The target was coactosin-like protein: MATKIDKEACRAAYNLVRDDGSAVIWVTFKYDGSTIVPGEQGAEYQDFIQECTDDVRLFAFVRFTTGDAMSKRSKFALITWIGENVSGLQRAKTGTDKTLVKEVVQVPSASADDETCDAESPSLFRAHL

The starting design was a 90-residue minibinder: QSAMDRALDEMLDIMAQLPGVVIRRESEDYVEIDIQIPREKAEFFNYFQEQMRAFAEIEDEEELERRIRRVIRRGRRSLRRYLRRWRRRQ

The two are predicted to dock like this:
């Protein structure tokens, strides 16, 4: 069952959404065989929702705007979509494969330095224990 | 905590009540959302997301709070309708 992930490509897609200056507010990560790769991306949530059909499984990294008109802030979500028609085996595998995606879309905890530069300033990935 | 932050929390609470949706709030700025069945649940996310974008453009605090209440009320109504249908399918 050796699911793989194209970390370099997926990290690039993640960074595009993470960049508040980018018009891209969502990207998907999809299966190409047993490898998770970047899928679609966009600036309109309606286009993301159209990717979420009953036959597919995918992950998505999405940017939200919150705050107020004078002080807008970004928040992020990792979404795991598993369509109703996806087999039970694939459904279970997607659940365990989520860990691979989380390594790409999250800054490591305080026990390890973040190799990719500047994701640390917002406490996006801070588990405070 | 801004009115938009409170609205987001309420929207996530609504989504968390949907069967097959699991939400983990990992940090102030990051949430994980697992949506496993069915597409109707993605429509909840889409509707709430579009409303959050619209809220960000509202400068009048009183108008913002009115709009938030309306969106949340509609979301709760939709949740009740969904749960009635889901129970019938069981």
């Amino acid at each position: 069952m050796a699911t793989k992930i194209d970390k370099e490509a997926c990290r690039a897609a993640y960074n595009l959404v993470r960049d508040d200056g980018s018009a891209v507010i969502w990207v998907t990560f999809k299966y190409d065989g047993s490898t998770i790769v970047p899928g679609e991306q966009g600036a309109e949530y309606q286009d993301f929702i159209q990717e979420c059909t009953d036959d597919v499984r995918l992950f998505a990294f999405v940017r939200f705007t919150t705050g107020d008109a004078m002080s807008k802030r970004s928040k992020f979500a990792l979404i795991t979509w598993i369509g109703e028609n996806v087999s039970g085996l694939q459904r279970a595998k997607t659940g365990t494969d989520k860990t691979l995606v989380k390594e790409v879309v999250q800054v490591p905890s305080a026990s390890a330095d973040d190799e990719t530069c500047d994701a640390e300033s917002p406490s996006l990935f801070r588990a405070h224990l | 905590q801004s009115a938009m932050d409170r609205a987001l929390d309420e929207m996530l609470d609504i989504m968390a009540q949907l069967p097959g949706v699991v939400i983990r709030r990992e940090s102030e700025d990051y949430v994980e959302i697992d949506i496993q069945i069915p597409r109707e649940k993605a429509e909840f996310f889409n509707y709430f997301q579009e409303q959050m974008r619209a809220f960000a453009e509202i400068e009048d605090e009183e108008e913002l709070e009115r709009r938030i209440r309306r969106v949340i009320r509609r979301g709760r109504r939709s949740l009740r309708r969904y749960l009635r249908r889901w129970r019938r399918r069981q």

The binder laid its second strand alongside the target's strand from Phe76 to Ile82, pairing backbone to backbone. Its second helix covered a hydrophobic patch including target Tyr45, Ile49 and Phe64, while its first helix reached target Thr66, Arg73 and Lys75.

All structures and outcomes here were computed, and none was measured. Each step changed the parent, meaning the best design up to that point. Changed residues belong to the binder, and their contact partners to the target.

## Step 1: D5N

Asp5, in the first helix, hydrogen-bonded to Thr66 and formed salt bridges with Arg73 and Lys75. Replacing it with asparagine was predicted to weaken binding, and no reliable pose emerged. Asparagine keeps the shape but drops the charge, which suggests that the charge mattered beside these basic residues.

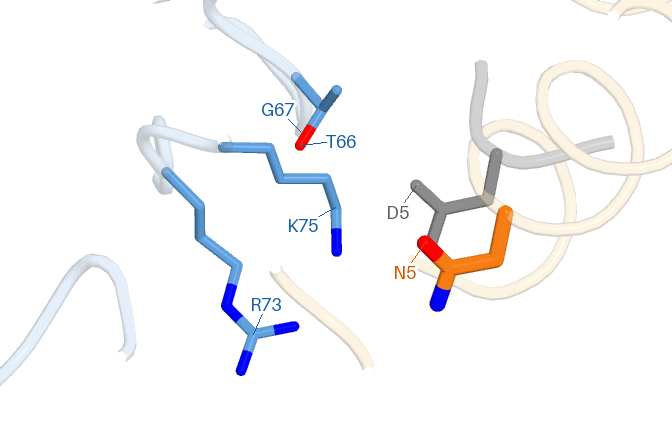
D5N near target Thr66, Arg73 and Lys75, with the old side chain gray, the new one orange and target residues blue. Throughout, dashed lines are the polar contacts of just the one model drawn; a bond that most other predictions lack is treated as absent in the text.

## Step 2: S2N/S27L

Ser2, near the amino terminus, grazed Gly67 and Arg73, and Ser27, in the first strand, brushed Leu124 and Phe125. The double change was inferior by the score. The binder could not be placed with confidence, and such faint original contacts offered no explanation.

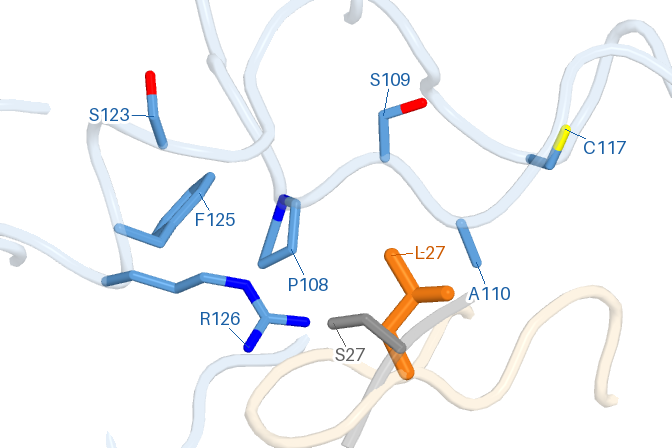
S27L with target Pro108, Ser123, Phe125 and Arg126.

## Step 3: R24L/Q49N

Arg24, in the first strand, sat near the like charge of Lys98. Gln49, in the second helix, hydrogen-bonded to Tyr45 and packed against it and Phe64. Together the changes were predicted to weaken binding, leaving the pose uncertain. Asparagine may have been too short to reach the aromatic pair, but its effect could not be separated from that of Leu24.

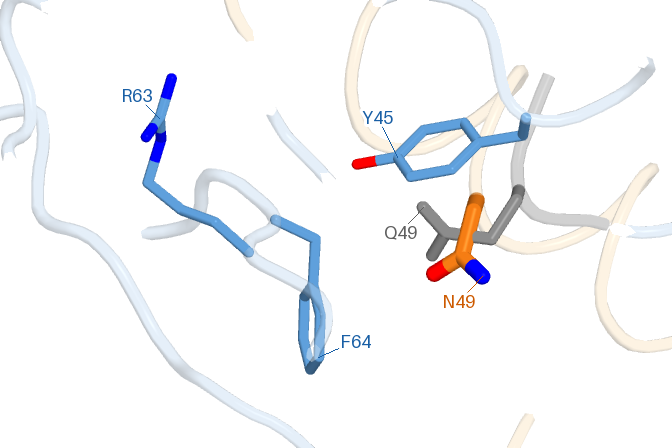
Q49N beside target Tyr45, Arg63 and Phe64.

## Step 4: D5I

Isoleucine replaced Asp5, the partner of Thr66, Arg73 and Lys75. This variant was inferior by the score and again lacked a trustworthy pose. A hydrocarbon side chain can make neither salt bridges nor hydrogen bonds, probably a poor match for this polar corner.

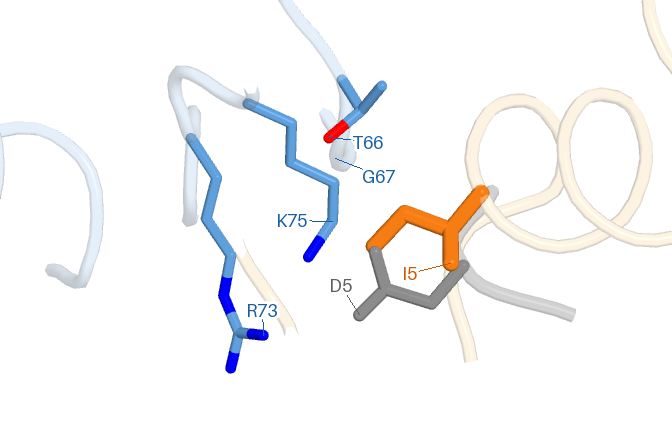
D5I among target Thr66, Gly67, Arg73 and Lys75.

## Step 5: Q36D/A56N

Gln36, in the second strand, rested on Ile82 and made a backbone hydrogen bond to Arg91. Ala56, in the second helix, lay only loosely against Thr65, Ala69 and Lys72. The pair was predicted to strengthen binding greatly and became the parent.

Asp36 kept just a trace of contact with Ile82, whereas Asn56 packed against Thr65 and hydrogen-bonded to its backbone and to Lys72. An amide reaching polar groups that alanine could not use was a plausible source of the gain, although neither change was tested alone.

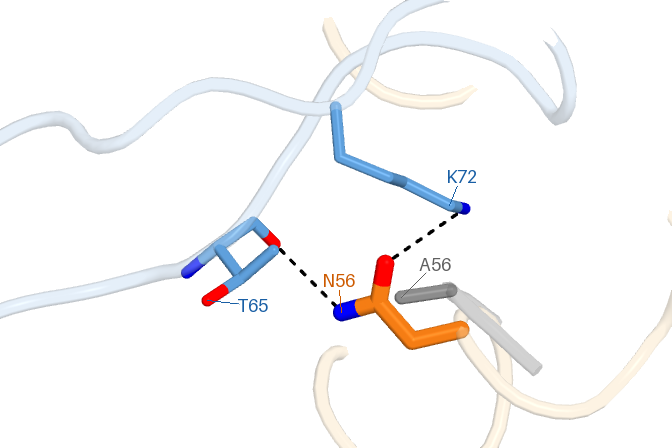
A56N with target Thr65 and Lys72.

## Step 6: V31Q

Val31, in the second strand, paired through its backbone with Phe76. Glutamine here was far inferior by the score. It retained that pairing and also bonded to the backbone of Leu78, so the contacts did not account for the loss.

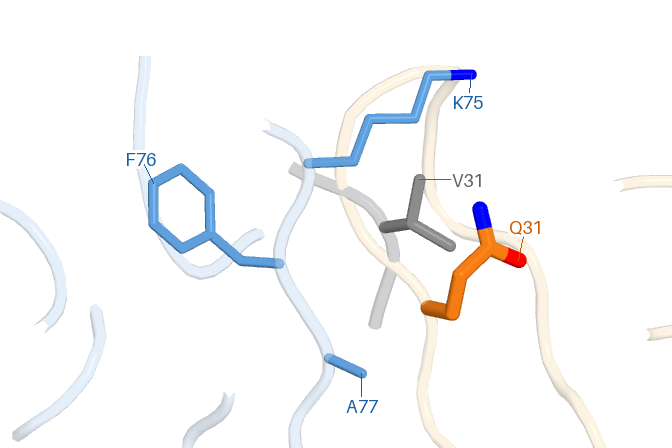
V31Q alongside target Lys75, Phe76 and Ala77.

## Step 7: S27I/A42N

Ser27 had no lasting contact in this parent, while Ala42, in the second helix, packed against Ile49 and Trp81. Predicted binding weakened sharply with these changes, and no dependable pose was found. A larger, polar residue may have fitted badly in the hydrophobic space at 42, though Ile27 could also have contributed.

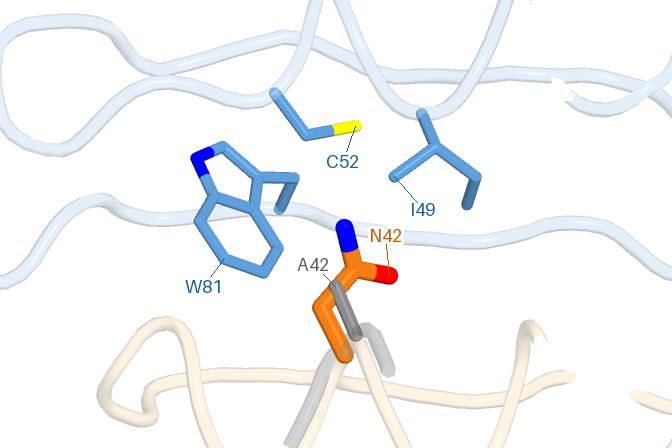
A42N near target Ile49, Cys52 and Trp81.

## Step 8: Q49M

Gln49 now lay against Tyr45 and Phe64 without its earlier hydrogen bond. Methionine was superior by the score and was carried forward. It touched the same two rings, and elsewhere binder Asp5 regained its salt bridge with target Lys75. Methionine has similar reach to glutamine without the polar amide, which probably suited the aromatic surface better.

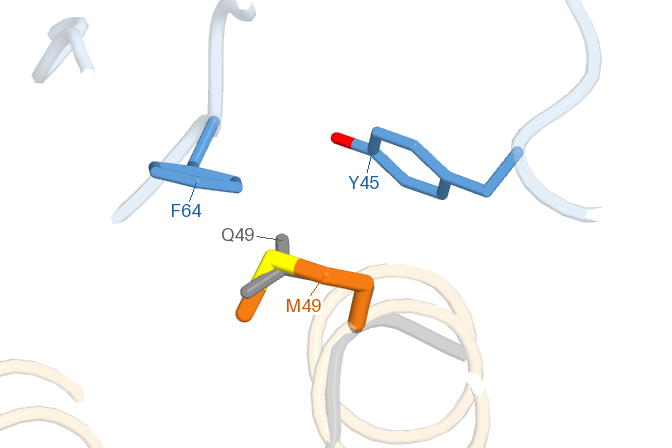
Q49M against target Tyr45 and Phe64.

## Step 9: Y30L

Tyr30, at the start of the second strand, packed against Phe76 and Leu78. The change to leucine was predicted to strengthen binding, giving a new parent. Leu30 contacted Phe76 and Ala77, and binder Leu8 settled onto target Lys75, although the Asp5 salt bridge to that lysine disappeared. A wholly nonpolar side chain may have suited this spot better than one bearing a hydroxyl.

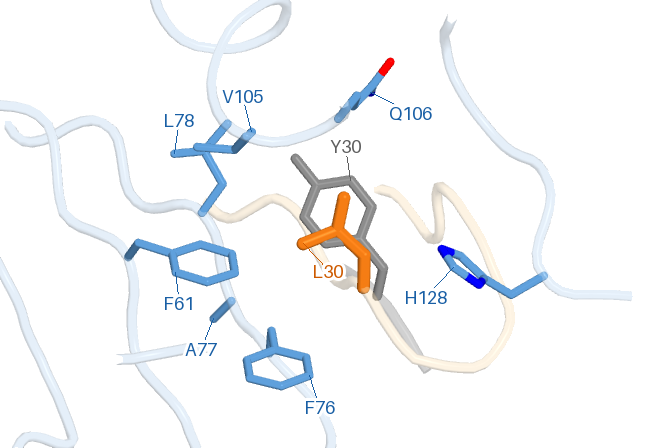
Y30L with target Phe61, Phe76, Ala77 and Leu78.

## Step 10: M4R

Met4, in the first helix, only skimmed Thr65, Thr66, Gly67 and Lys72. With arginine, the design was inferior by the score. Arg4 packed on Thr66 and hydrogen-bonded to the Gly67 backbone, but binder Asn56 lost its bond to Lys72 and binder Leu8 left Lys75. Adding positive charge near these target lysines may have cost more than the new contacts returned.

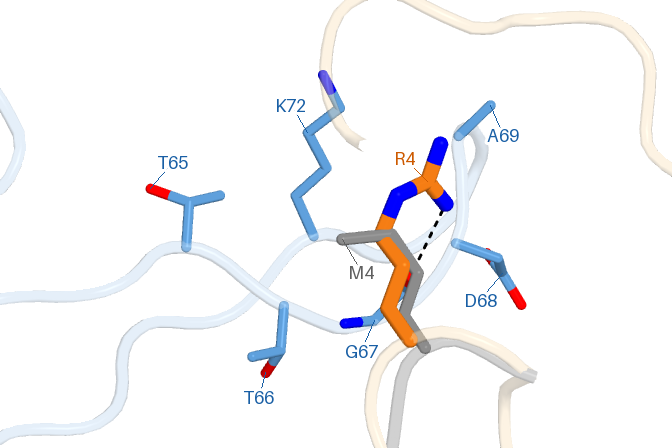
M4R near target Thr66, Gly67 and Lys72.

## Step 11: D5F

In this parent, Asp5 hydrogen-bonded to Thr66 and formed a salt bridge with Arg73. Phenylalanine was predicted to weaken binding. Its ring lay against Thr66, Arg73 and Lys75, while binder Glu28 and Asp29 picked up salt bridges to the latter two. Three uncharged replacements had now lost ground, pointing to a preference for the carboxylate at position 5.

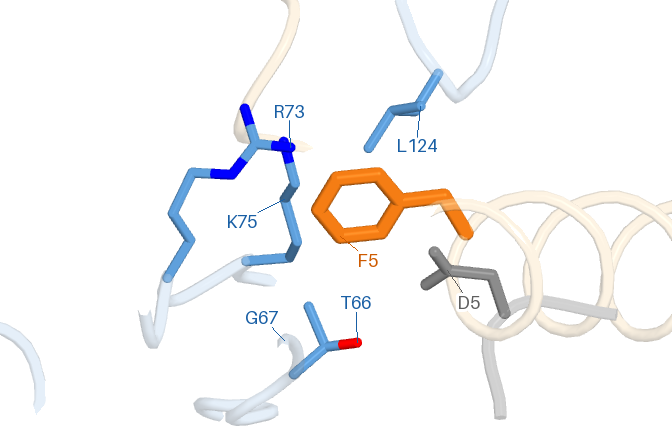
D5F among target Thr66, Arg73 and Lys75.

## Step 12: E32W

Glu32, in the second strand, formed salt bridges with Lys98 and Lys102 and packed against the latter. The tryptophan variant came out inferior by the score. Trp32 rested on Leu78 and Lys102, with both salt bridges gone, and binder Leu8 and Arg53 lost packing elsewhere. The bulky ring may have disturbed the fit, so lost charge was not necessarily the cause.

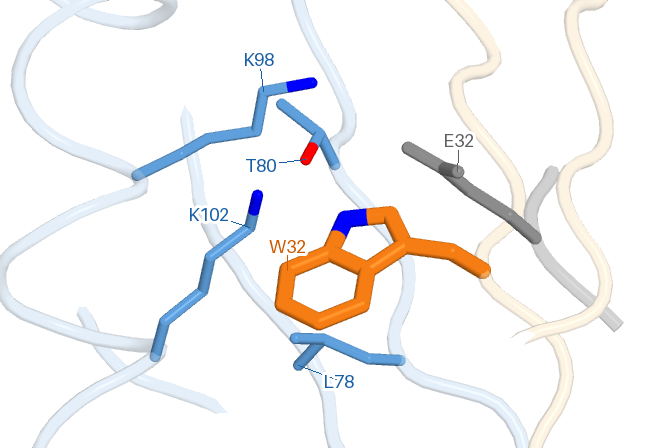
E32W with target Leu78, Lys98 and Lys102.

## Step 13: V31Y/I37S

Val31 paired with the backbones of Phe76 and Leu78, and Ile37, in the loop after the second strand, made only glancing contact with Trp81. The combination was far superior by the score and took over as parent.

Tyr31 preserved the strand pairing and reached Phe64. Ser37 hydrogen-bonded to Asp54 and to the backbone of Glu84, against which it also packed. The ring probably extended the hydrophobic contact while the serine secured a polar edge, but their separate contributions were unknown.

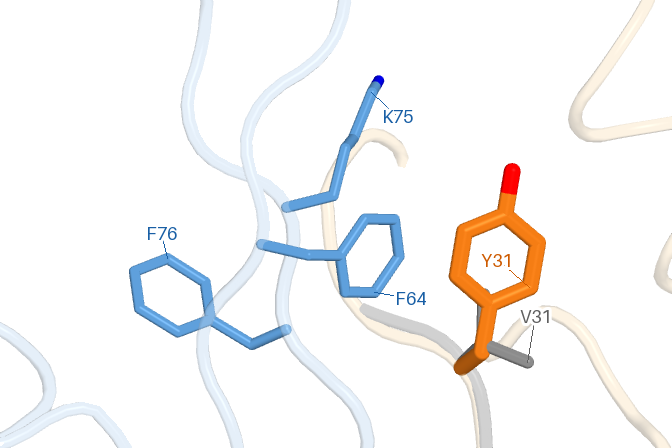
V31Y with target Phe64, Lys75 and Phe76.

## Step 14: N46H

Asn46, in the second helix, packed against Tyr45, Gln46 and Ile49, and hydrogen-bonded to target Gln46. Histidine left the score about level, so the parent stayed. His46 kept all three packing partners without the hydrogen bonds, suggesting that those bonds added little.

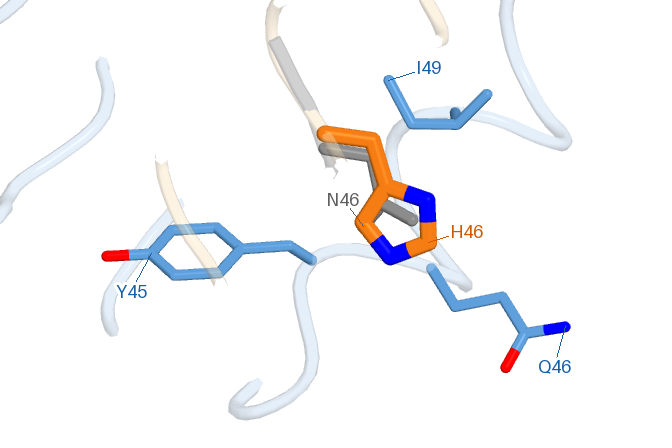
N46H beside target Tyr45, Gln46 and Ile49.

## Step 15: E26R/D29H

Glu26, in the first strand, formed a salt bridge with Lys102. Asp29, in the following loop, made one with Arg18 and paired with the Phe76 backbone. Predicted binding was essentially unchanged, and the pair was not kept. Arg26 faced the like charge of Lys102, while His29 held the backbone pairing and hydrogen-bonded to the Ser74 backbone. The two salt bridges were apparently dispensable, or their loss was offset.

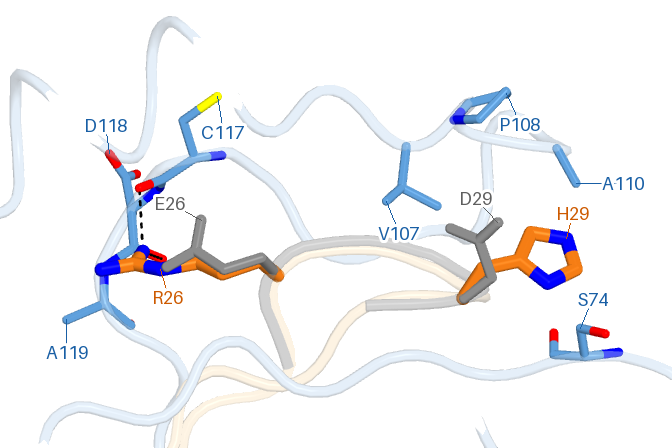
D29H and E26R, with the old binder laid onto the new pose, and target Ser74, Val107, Pro108 and Asp118.

## Step 16: E32R/R39I

Glu32 bridged Lys98 and Lys102 and packed on Leu78 and Lys102. Arg39, in the second helix, lay against Ile49 and hydrogen-bonded to the backbones of Ile49 and Cys52. The variant scored much like the parent, which was retained. Arg32 now sat near both lysines, and Ile39 kept only the Ile49 packing. Unless Ile39 compensated for the reversed charge, an acid at 32 was less important than its contacts implied.

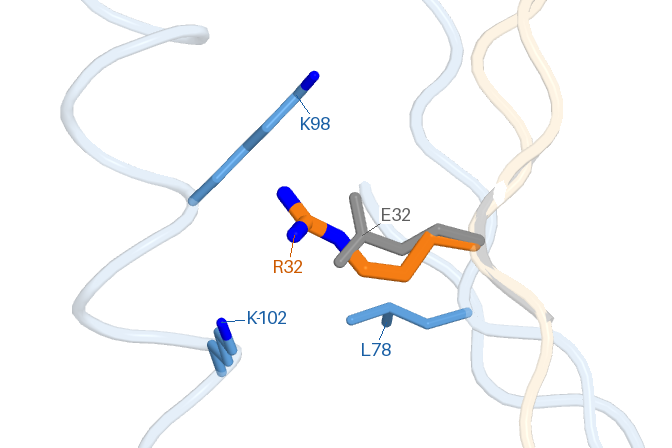
E32R near target Leu78, Lys98 and Lys102.

## Step 17: L30I/Y31E

Leu30 touched Phe76 and Ala77, and Tyr31 packed against Phe64 while pairing with Phe76 and Leu78. Changing both made no clear difference to predicted binding, and neither was adopted. Ile30 contacted Phe61 instead, and Glu31 kept the pairing but exchanged Phe64 for a salt bridge with Lys75. That bridge may have made up for the ring, so position 31 did not seem strictly to need a hydrophobic residue.

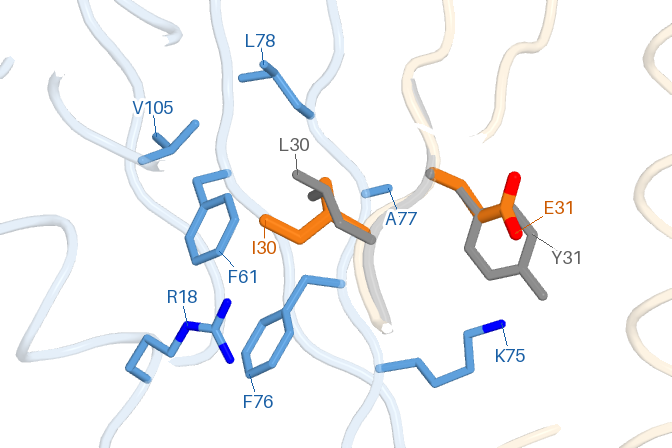
Y31E and L30I with target Phe61, Lys75, Phe76 and Leu78.

## Step 18: L30F/R39L

Leu30 lay on Phe76 and Ala77, while Arg39 packed on Ile49 and bonded to the Ile49 and Cys52 backbones. By the score, this pair was neither superior nor inferior, and the parent stood. Phe30 spread across Phe61, Phe76, Ala77 and Leu78, and Leu39 packed against Ile49 and Cys52. The broader packing may simply have balanced the lost hydrogen bonds.

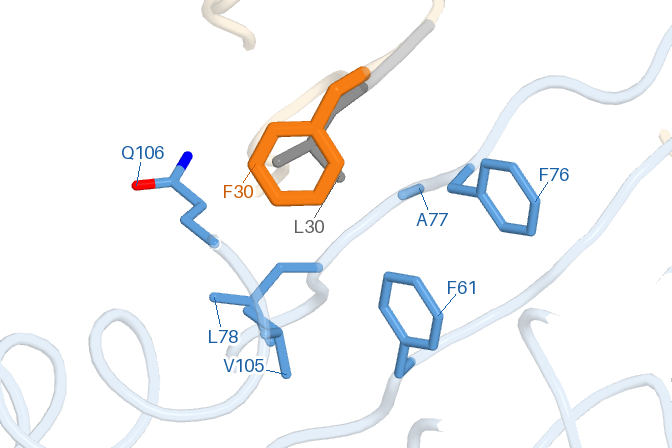
L30F against target Phe61, Phe76, Ala77 and Leu78.

## The resulting design

The best design came from step 13 and carried Y30L/V31Y/Q36D/I37S/Q49M/A56N. It was far superior to the start by the score, with a confidently modelled interface.

Its sequence was: QSAMDRALDEMLDIMAQLPGVVIRRESEDLYEIDIDSPREKAEFFNYFMEQMRAFNEIEDEEELERRIRRVIRRGRRSLRRYLRRWRRRQ

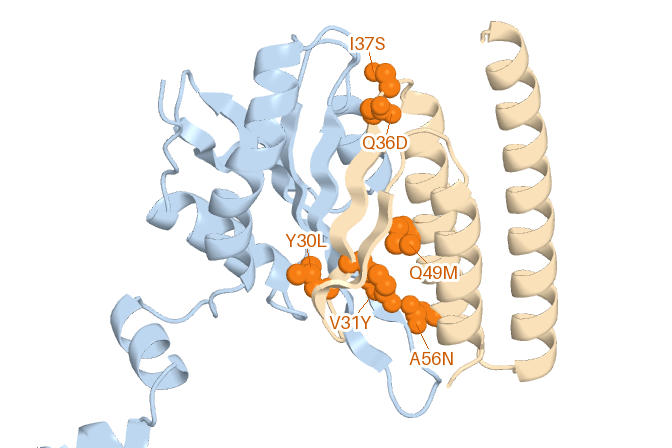
The whole final complex, with the target pale blue, the binder pale orange and side chains that differ from the start as orange spheres.

## What the target wants

The predictions favored a binder whose residues 29 to 35 paired with the target strand from Phe76 to Ile82, backed by a helix covering the hydrophobic patch. In the binder, that meant methionine at 49 against target Tyr45 and Phe64, and a nonpolar residue such as leucine at 30. Binder Phe45 and Ala42 also packed against the patch, though neither was varied alone. At 31, tyrosine served, as did glutamate alongside Ile30.

Around the rim, the predictions favored aspartate at binder position 5, facing target Thr66 and Arg73. Asparagine at 56 and serine at 37 supplied hydrogen bonds, each as part of a strongly favorable pair. Binder positions 26, 29, 39 and 46 looked more tolerant, mostly on evidence from paired changes.

The predictions argued against removing the charge at 5, and against arginine at 4, glutamine at 31 and tryptophan at 32. Asparagine at 42 or 49 and large hydrophobic residues at 27 remained suspect, having appeared only in unfavorable pairs.